Editing a nanobody against 5-hydroxyisourate hydrolase

The target, 5-hydroxyisourate hydrolase: MPVAGGRITTHVLDTSKGVPAAGVRIELFILHRDGEKENKMKVAESLTNADGRLDAPLLEGGKLEQAVYELQFNVEGYYAQRPFEELGQVLWTVVPIRFAVSDDASHYHIPLLIAPGGYSTYRGS

The starting nanobody: QVQLVESGGGLVQAGGSLRLSCAASGSVTNILFAGWYRQAPGKQRELVAAIIIGRGPMYADSVKGRFTLSRDNAKNTVYLQMNSLKPEDTAVYYCNVFSDEFYWGQGTQVTVSS

The predicted pose of the binder on its target:
């Protein structure tokens, strides 16, 4: 029986080329506050497929908590795969996206659009 | 099935203007990214102008101040107004949009004579 519950997913797009960003390593952290101290714990990792998506959600099956999470996208590793002729300045190395889960039964789709000169995120559907 | 149709290209003298259109057909209802790319003979395709949901247009340095990107959501159409054209702008111009996946147009030729 599948367990109903919230999930976290993503999609990475290379806007400099107009294509999905395949082979981007992604880590997901949950953040806990203990008084004034903040601790991160890695709770998932994955790699984007040929469509720039994940083959499975980063979290699902009742594992989503009401908490602050942080996605970390290894964009430097992605840019390092480009042909030598396209190598240029690499400004963004790891892109951190922090977001709050207030409804642990909801789907949080957090895509990342990347280019060497900038990136954007938004909550998708 | 989504298809993109570019139009508005052609031959123009340096200093002139052209307006490119990219009309999306089919069930495209939520364009999250739209961009114009160009490819001159023997060169790699390069991004010219783009718009992402929630942000204003972005332009390559070589076209800033001369080109203006806009969109008409009701018509699912993206426009590129190209002013003060130079021979270096000669290329095939391609429209690219993202909604559920990336879609590419067939390209439209822009030729700027000196």
């Amino acid at each position: 029986m599948p367990v109903a519950g919230g999930r976290i997913t993503t999609h990475v797009l290379d806007t400099s080329k107009g294509v999905p960003a395949a082979g981007v390593r992604i880590e997901l952290f949950i953040l806990h506050r203990d008084g004034e101290k903040e601790n991160k714990m890695k709770v998932a990792e994955s790699l984007t497929n040929a469509d720039g998506r994940l083959d499975a959600p980063l979290l699902e099956g009742g594992k989503l908590e009401q908490a602050v999470y942080e996605l970390q996208f290894n964009v430097e590793g992605y840019y390092a795969q480009r042909p030598f002729e396209e190598l240029g300045q690499v400004l963004w190395t790891v892109v951190p996206i922090r977001f709050a889960v207030s409804d642990d039964a909801s789907h949080y789709h957090i895509p990342l659009l990347i280019a060497p000169g900038g990136y954007s995120t938004y909550r998708g559907s | 099935q989504v298809q993109l149709v570019e139009s508005g290209g052609g031959l123009v003298q340096a200093g002139g203007s052209l307006r490119l259109s990219c009309a999306a057909s089919g069930s495209v209802t939520n364009i999250l990214f739209a961009g114009w790319y160009r490819q001159a003979p023997g060169k790699q395709r390069e991004l010219v102008a783009a718009i992402i949901i929630g942000r204003g247009p972005m332009y390559a340095d070589s076209v800033k101040g001369r080109f203006t990107l806009s969109r008409d959501n009701a018509k699912n159409t993206v426009y590129l107004q190209m002013n003060s054209l130079k021979p270096e702008d000669t290329a095939v111009y391609y429209c690219n949009v993202f909604s559920d996946e990336f879609y590419w147009g067939q390209g439209t030729q822009v030729t700027v004579s000196s």

The site combines the target stretch from His11 to Pro20 with Arg53, Leu113, Ser120 and Tyr122. The nanobody's CDR3 and framework cover the first stretch, helped by Phe33 of CDR1, and framework Tyr37 hydrogen bonds to the backbone of target Thr15 and Gly18. CDR1 and CDR2 reach the target's C-terminal segment. Numbering is sequential along each chain and follows no antibody scheme.

Nobody has measured binding here; every structure and outcome is a computed prediction. A script picks each step's edits and applies them to the best design so far, and only improvements are kept.

Step 1. The edits are leucine 32 to valine in CDR1 and isoleucine 52 to tryptophan in CDR2. Leu32 rests against target Tyr122, and Ile52 against target Leu113. The way I see it, the pair is a non-event for predicted binding. Both new residues keep the same partners, and framework Trp104 gains a hydrogen bond to the target's Gly18 backbone. These positions seem to accept hydrophobic side chains of other sizes, unless opposing effects cancel.

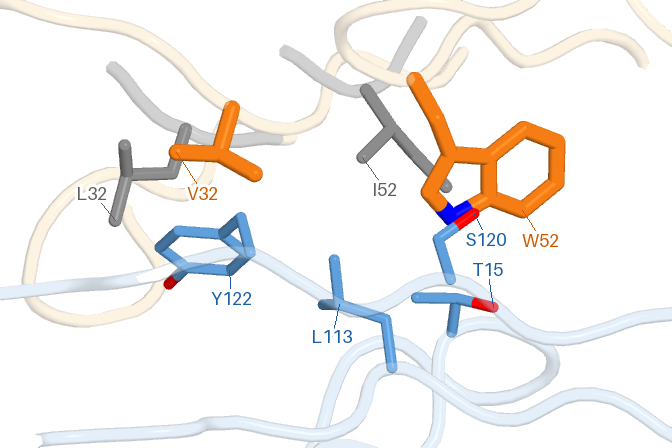
Leucine 32 to valine and isoleucine 52 to tryptophan, with old side chains gray, new ones orange, and target Thr15, Leu113, Ser120 and Tyr122 blue. Only one of the repeated predictions is pictured each time, with dashes for its possible hydrogen bonds; some don't hold up in repeat predictions, and the text doesn't count them.

Step 2. Phenylalanine 33 goes to asparagine in CDR1, and aspartate 100 to glutamate in CDR3. Phe33 lies against target Thr15, while the Asp100 backbone hydrogen bonds to target Arg53. With these edits in place, predicted binding falls sharply. The nanobody can no longer be placed reliably. I suspect the lost ring, since glutamate can offer the same backbone bond, but neither edit is tested alone.

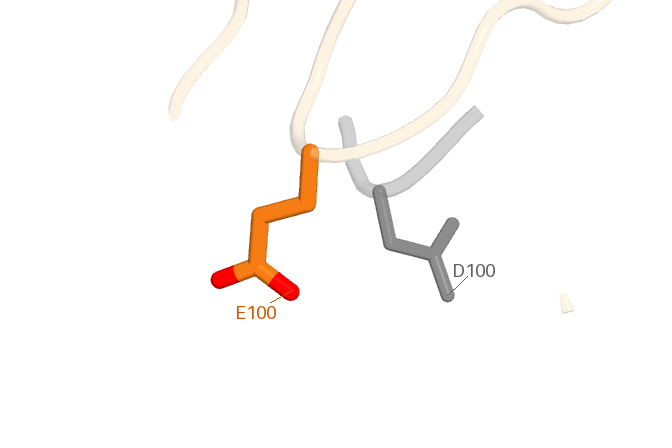
Aspartate 100 to glutamate, with no target residue near enough to draw.

Step 3. In CDR3, phenylalanines 98 and 102 both go to serine. Phe98 covers target His11 and Leu13, and Phe102 covers target Leu13, Gly18, Val19 and Pro20. What happens to modelled binding is that it goes down steeply. No dependable complex emerges, probably because small polar serines cannot bury this largely nonpolar patch.

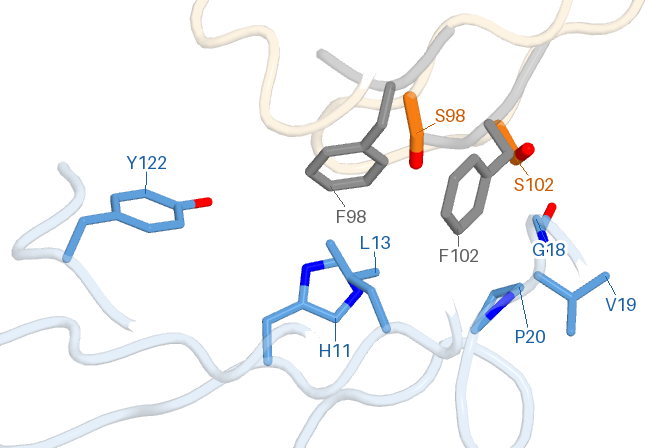
Phenylalanines 98 and 102 to serine, overlaid on the earlier pose by target His11, Leu13, Val19 and Pro20.

Step 4. Serine 99 to leucine changes a CDR3 residue with no consistent target contact. As I read it, the edit is neutral for predicted binding. Leucine finds no partner either, so its extra hydrophobic surface presumably goes unused.

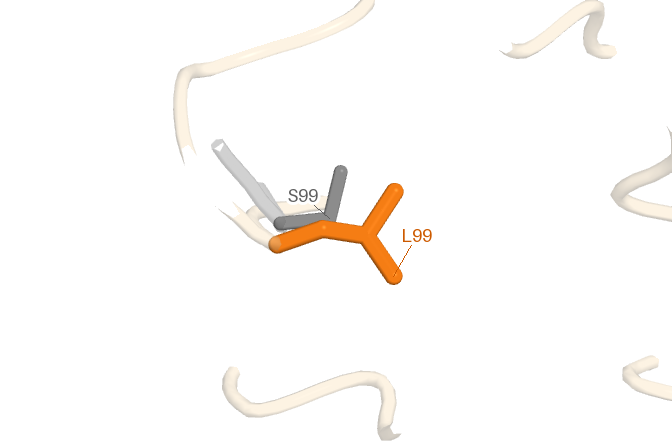
Serine 99 to leucine, with no target residue in range.

Step 5. Asparagine 96 goes to threonine and phenylalanine 102 to isoleucine, both in CDR3. Asn96 only grazes target Gly18, whereas Phe102 spans the patch around target Leu13. With both in place, computed binding falls. The docking becomes uncertain. Side chains branched at the beta carbon may fit poorly here, though I cannot divide the blame.

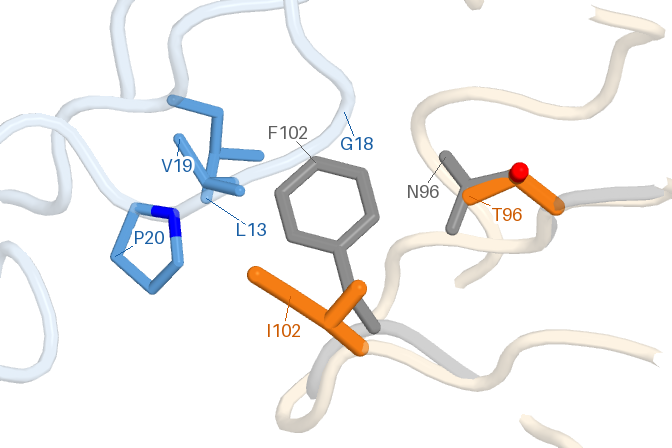
Asparagine 96 to threonine and phenylalanine 102 to isoleucine, overlaid on the earlier pose by target Leu13, Gly18, Val19 and Pro20.

Step 6. Asparagine 96, at the edge of target Gly18, goes to arginine on its own. What happens to predicted binding is that it drops a long way. The model settles on no convincing arrangement. A long, charged side chain may lack room here or disturb the base of CDR3, so a light contact need not mean a permissive position.

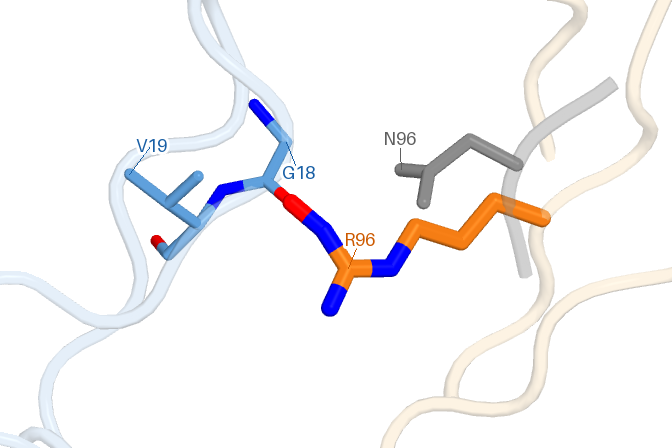
Asparagine 96 to arginine beside target Gly18 and Val19.

Step 7. Arginine 55 goes to methionine in CDR2, and phenylalanine 102 to arginine. Arg55 hydrogen bonds to target Ser120, and Phe102 sits on the target's Leu13 patch. To my eye, this is a large loss for predicted binding. The binding mode is no longer well defined. Putting a charge on a nonpolar surface is the likelier cause, although the edits are not separated.

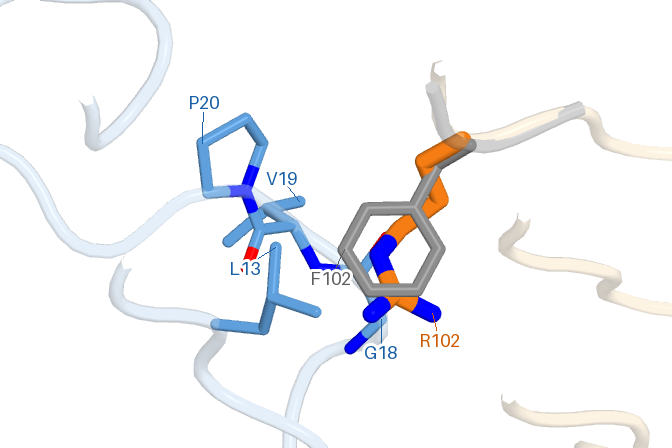
Phenylalanine 102 to arginine, overlaid on the earlier pose by target Leu13, Gly18, Val19 and Pro20.

Step 8. Isoleucine 31 goes to valine in CDR1, and methionine 58 to glutamate in CDR2. Neither original residue keeps hold of the target. With this pair in place, modelled binding falls heavily. There is no trustworthy placement, and direct contacts do not explain why.

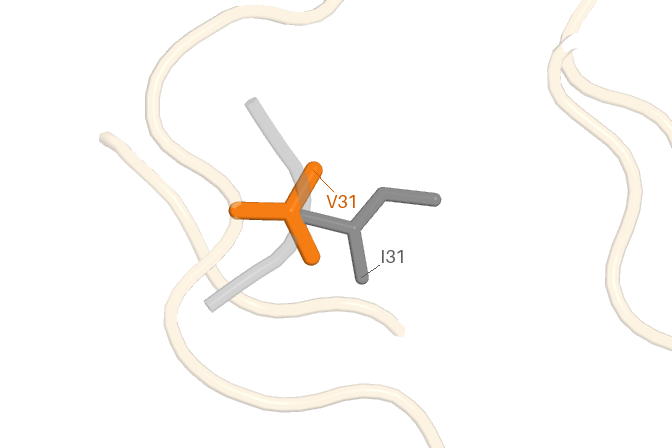
Isoleucine 31 to valine, with no target residue close enough to show.

Step 9. The edits are asparagine 96 to lysine and aspartate 100 to asparagine. Asn96 brushes target Gly18, and Asp100 bonds through its backbone to target Arg53. What happens to computed binding is that it goes far down. The pose is unresolved. Lysine may repeat arginine's trouble at position 96, and removing a negative charge near the target's arginine could add to it.

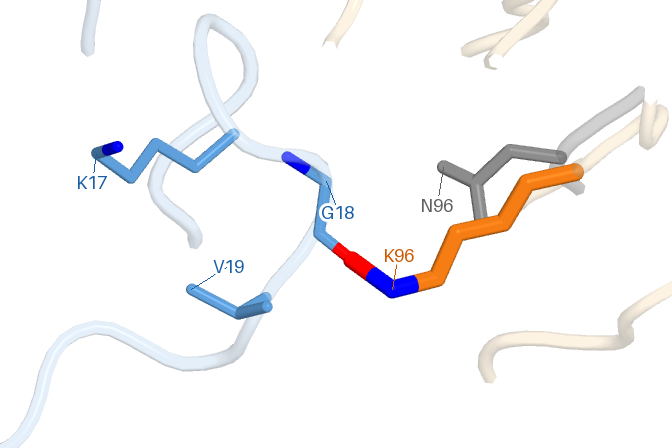
Asparagine 96 to lysine near target Lys17, Gly18 and Val19.

Step 10. Isoleucine 31, which has no lasting target contact, goes to alanine. The way I see it, this is a loss for predicted binding. The nanobody's position becomes doubtful. I infer that Ile31 supports the shape of CDR1, which would also fit step 8.

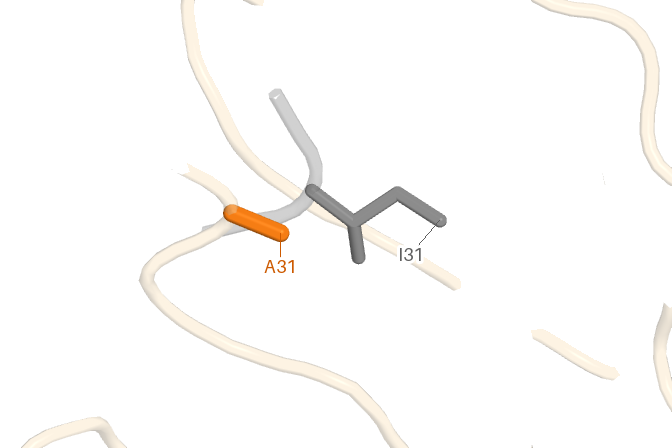
Isoleucine 31 to alanine, with no target residue in range.

Step 11. Arginine 55 goes to threonine and asparagine 96 to tyrosine. The former hydrogen bonds to target Ser120, and the latter skims target Gly18. With these in place, expected binding falls a great deal. No reliable complex is found. Crowding by tyrosine would be consistent with the earlier results at 96, but the edit at 55 may contribute.

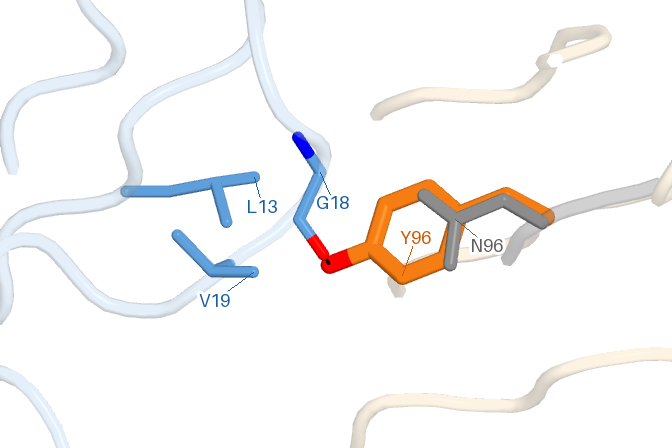
Asparagine 96 to tyrosine near target Leu13, Gly18 and Val19.

Step 12. Phenylalanine 102 to leucine replaces the ring lying over target Leu13, Gly18, Val19 and Pro20. What happens to predicted binding is that it stays put, so the starting sequence remains the best design so far. Leucine keeps those partners except Gly18, against which binder Tyr37 now packs. Binder Phe98 takes over target Leu113 from Ile52, and binder Glu101 forms a salt bridge with target Arg53. Suitably shaped hydrophobic bulk seems to matter more here than aromaticity.

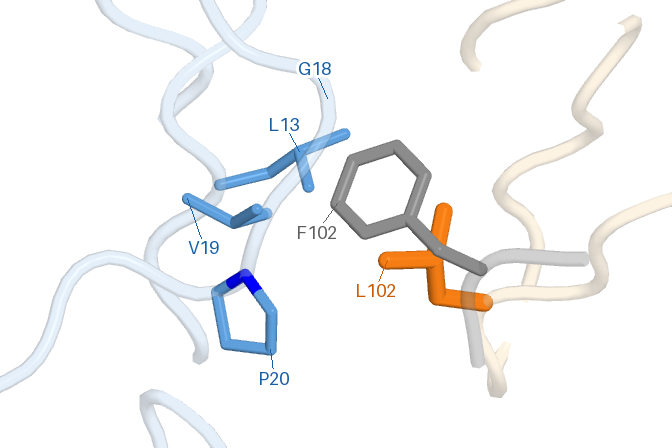
Phenylalanine 102 to leucine against target Leu13, Gly18, Val19 and Pro20.

Step 13. Proline 57 to threonine alters a CDR2 residue without a regular target partner. As I read it, this is a gain for predicted binding, and it is carried forward. Thr57 has no steady contact either, but binder Ile53 now makes a backbone hydrogen bond to target Ser120 and leans on target Tyr122. Binder Tyr37 adds packing against target Gly18, while Ile52 loses its packing with target Leu113 and Arg55 its bond to target Ser120. Removing proline's constraint probably lets CDR2 reseat itself.

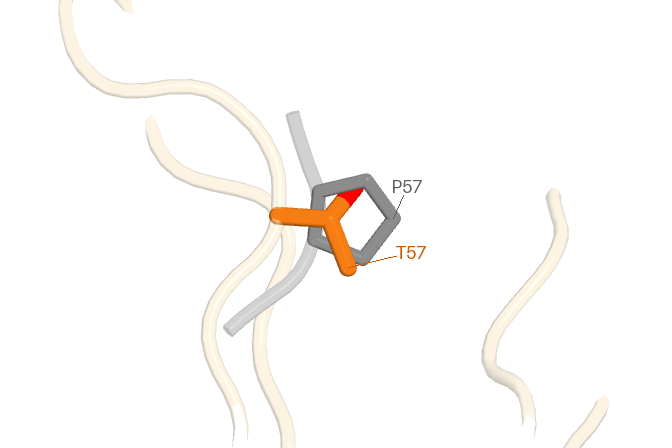
Proline 57 to threonine, with no target residue near enough to draw.

Step 14. On the Thr57 design, leucine 32 goes to proline and arginine 55 to leucine. Leu32 touches target Tyr122, while Arg55 now hydrogen bonds to the target's Gly117 backbone and rests on Gly118. With both edits in place, predicted binding rises strongly, and both are kept. Pro32 retains the Tyr122 contact, and Leu55 lies against target Ser120. Proline may stiffen CDR1, and leucine may be easier to bury than a flexible, charged arginine. Either could account for the gain.

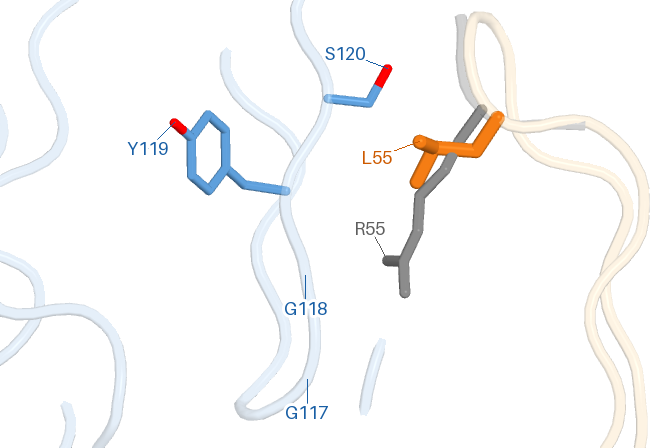
Arginine 55 to leucine beside target Gly117, Gly118, Tyr119 and Ser120.

Step 15. Isoleucine 53 to leucine changes the CDR2 residue that bonds to target Ser120 and packs against target Tyr122. What happens to modelled binding is that it goes down. Leucine preserves both interactions, so the contacts alone give no explanation. Isoleucine's beta branch may hold the backbone better or fit the ring more closely.

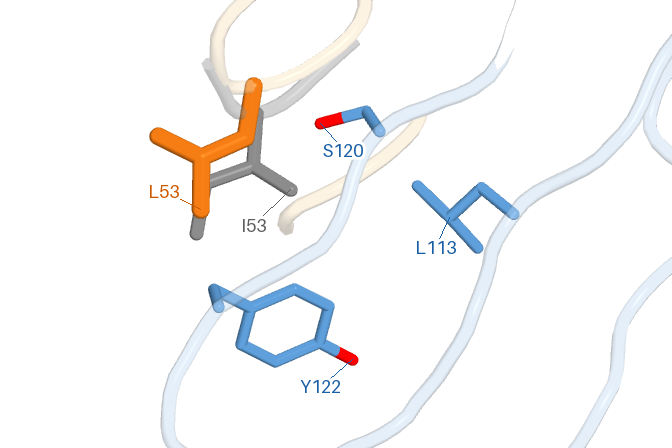
Isoleucine 53 to leucine near target Leu113, Ser120 and Tyr122.

Step 16. In CDR2, isoleucine 52 goes to threonine and methionine 58 to glutamine. Ile52 by now only grazes target Leu113 and Ser120, and Met58 has no consistent contact. To my eye, the pair is a gain for computed binding, and it joins the best design so far. The contacts are essentially unchanged. Polar side chains may suit these lightly engaged positions, but that is a guess, and neither edit is isolated.

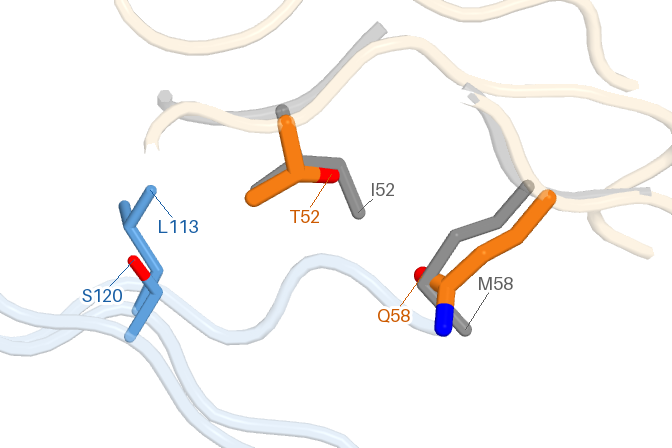
Isoleucine 52 to threonine and methionine 58 to glutamine, with target Leu113 and Ser120.

Step 17. Proline 32 goes to methionine and phenylalanine 102 to tryptophan. Pro32 meets target Tyr122, and Phe102 now covers target Leu13, Gly18 and Val19. With these in place, predicted binding falls sharply. Yet those contacts survive, Trp102 also reaches target Thr15, and binder Leu55 picks up target Tyr119. Lost rigidity in CDR1 or an awkward fit of the larger ring could outweigh the added contact.

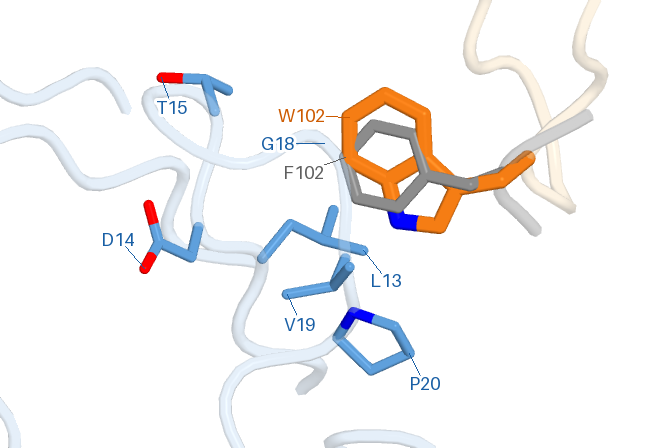
Phenylalanine 102 to tryptophan among target Leu13, Thr15, Gly18 and Val19.

Step 18. The binder's isoleucine 53, which engages target Ser120 and Tyr122, goes to arginine. What happens to predicted binding is that it drops steeply. The backbone bond to Ser120 persists and binder Leu55 reaches target Tyr119, but position 53 stops packing against Tyr122, and binder Trp104 loses a hydrogen bond to the target's Gly18 backbone. Together with step 15, this suggests that both shape and nonpolar character matter here.

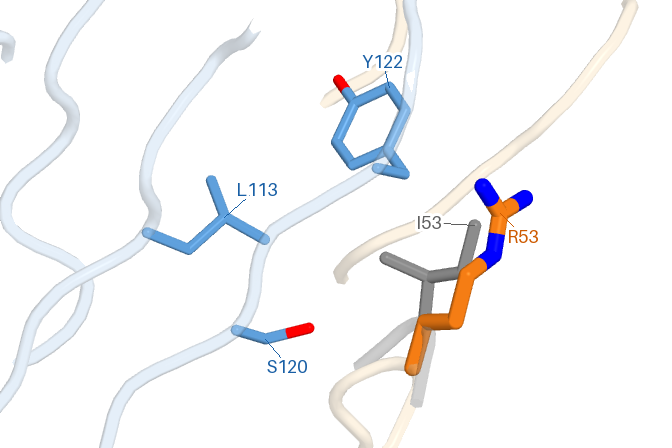
Binder isoleucine 53 to arginine near target Leu113, Ser120 and Tyr122.

The best design overall comes from step 16 and is predicted to bind far better than the start, with a confidently modelled interface. It carries leucine 32 to proline, isoleucine 52 to threonine, arginine 55 to leucine, proline 57 to threonine and methionine 58 to glutamine.

Its sequence: QVQLVESGGGLVQAGGSLRLSCAASGSVTNIPFAGWYRQAPGKQRELVAAITIGLGTQYADSVKGRFTLSRDNAKNTVYLQMNSLKPEDTAVYYCNVFSDEFYWGQGTQVTVSS

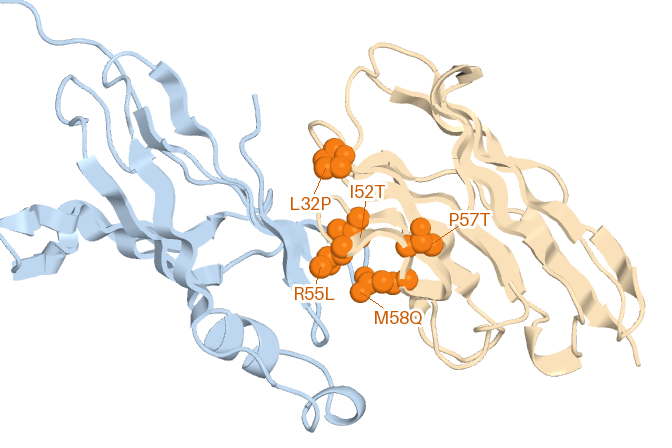
The final complex, with the target pale blue, the nanobody pale orange and side chains that differ from the start as orange spheres.

For this target, the predictions favor hydrophobic cover from binder Phe98 and Phe102 over target His11, Leu13, Gly18 and Val19, with leucine an acceptable substitute at 102. Around them, binder Phe33 rests on target Thr15, Tyr37 and Trp104 hydrogen bond to the target backbone, and the Asp100 backbone holds target Arg53, though none of these is tested alone. At target Ser120 and Tyr122, they favor isoleucine at binder position 53 and the combination of Pro32 and Leu55. Away from the main contacts, they prefer threonine to proline at 57, and the polar pair of Thr52 and Gln58.

The predictions also favor leaving binder Ile31 and Asn96 alone, since every variant changing either fares worse. They argue against arginine at 96, leucine or arginine at 53, and the combinations that put polar or charged residues in place of the interface phenylalanines. Extra contact is not enough by itself, since the variant with Met32 and Trp102 touches more of the target and is expected to bind much less well.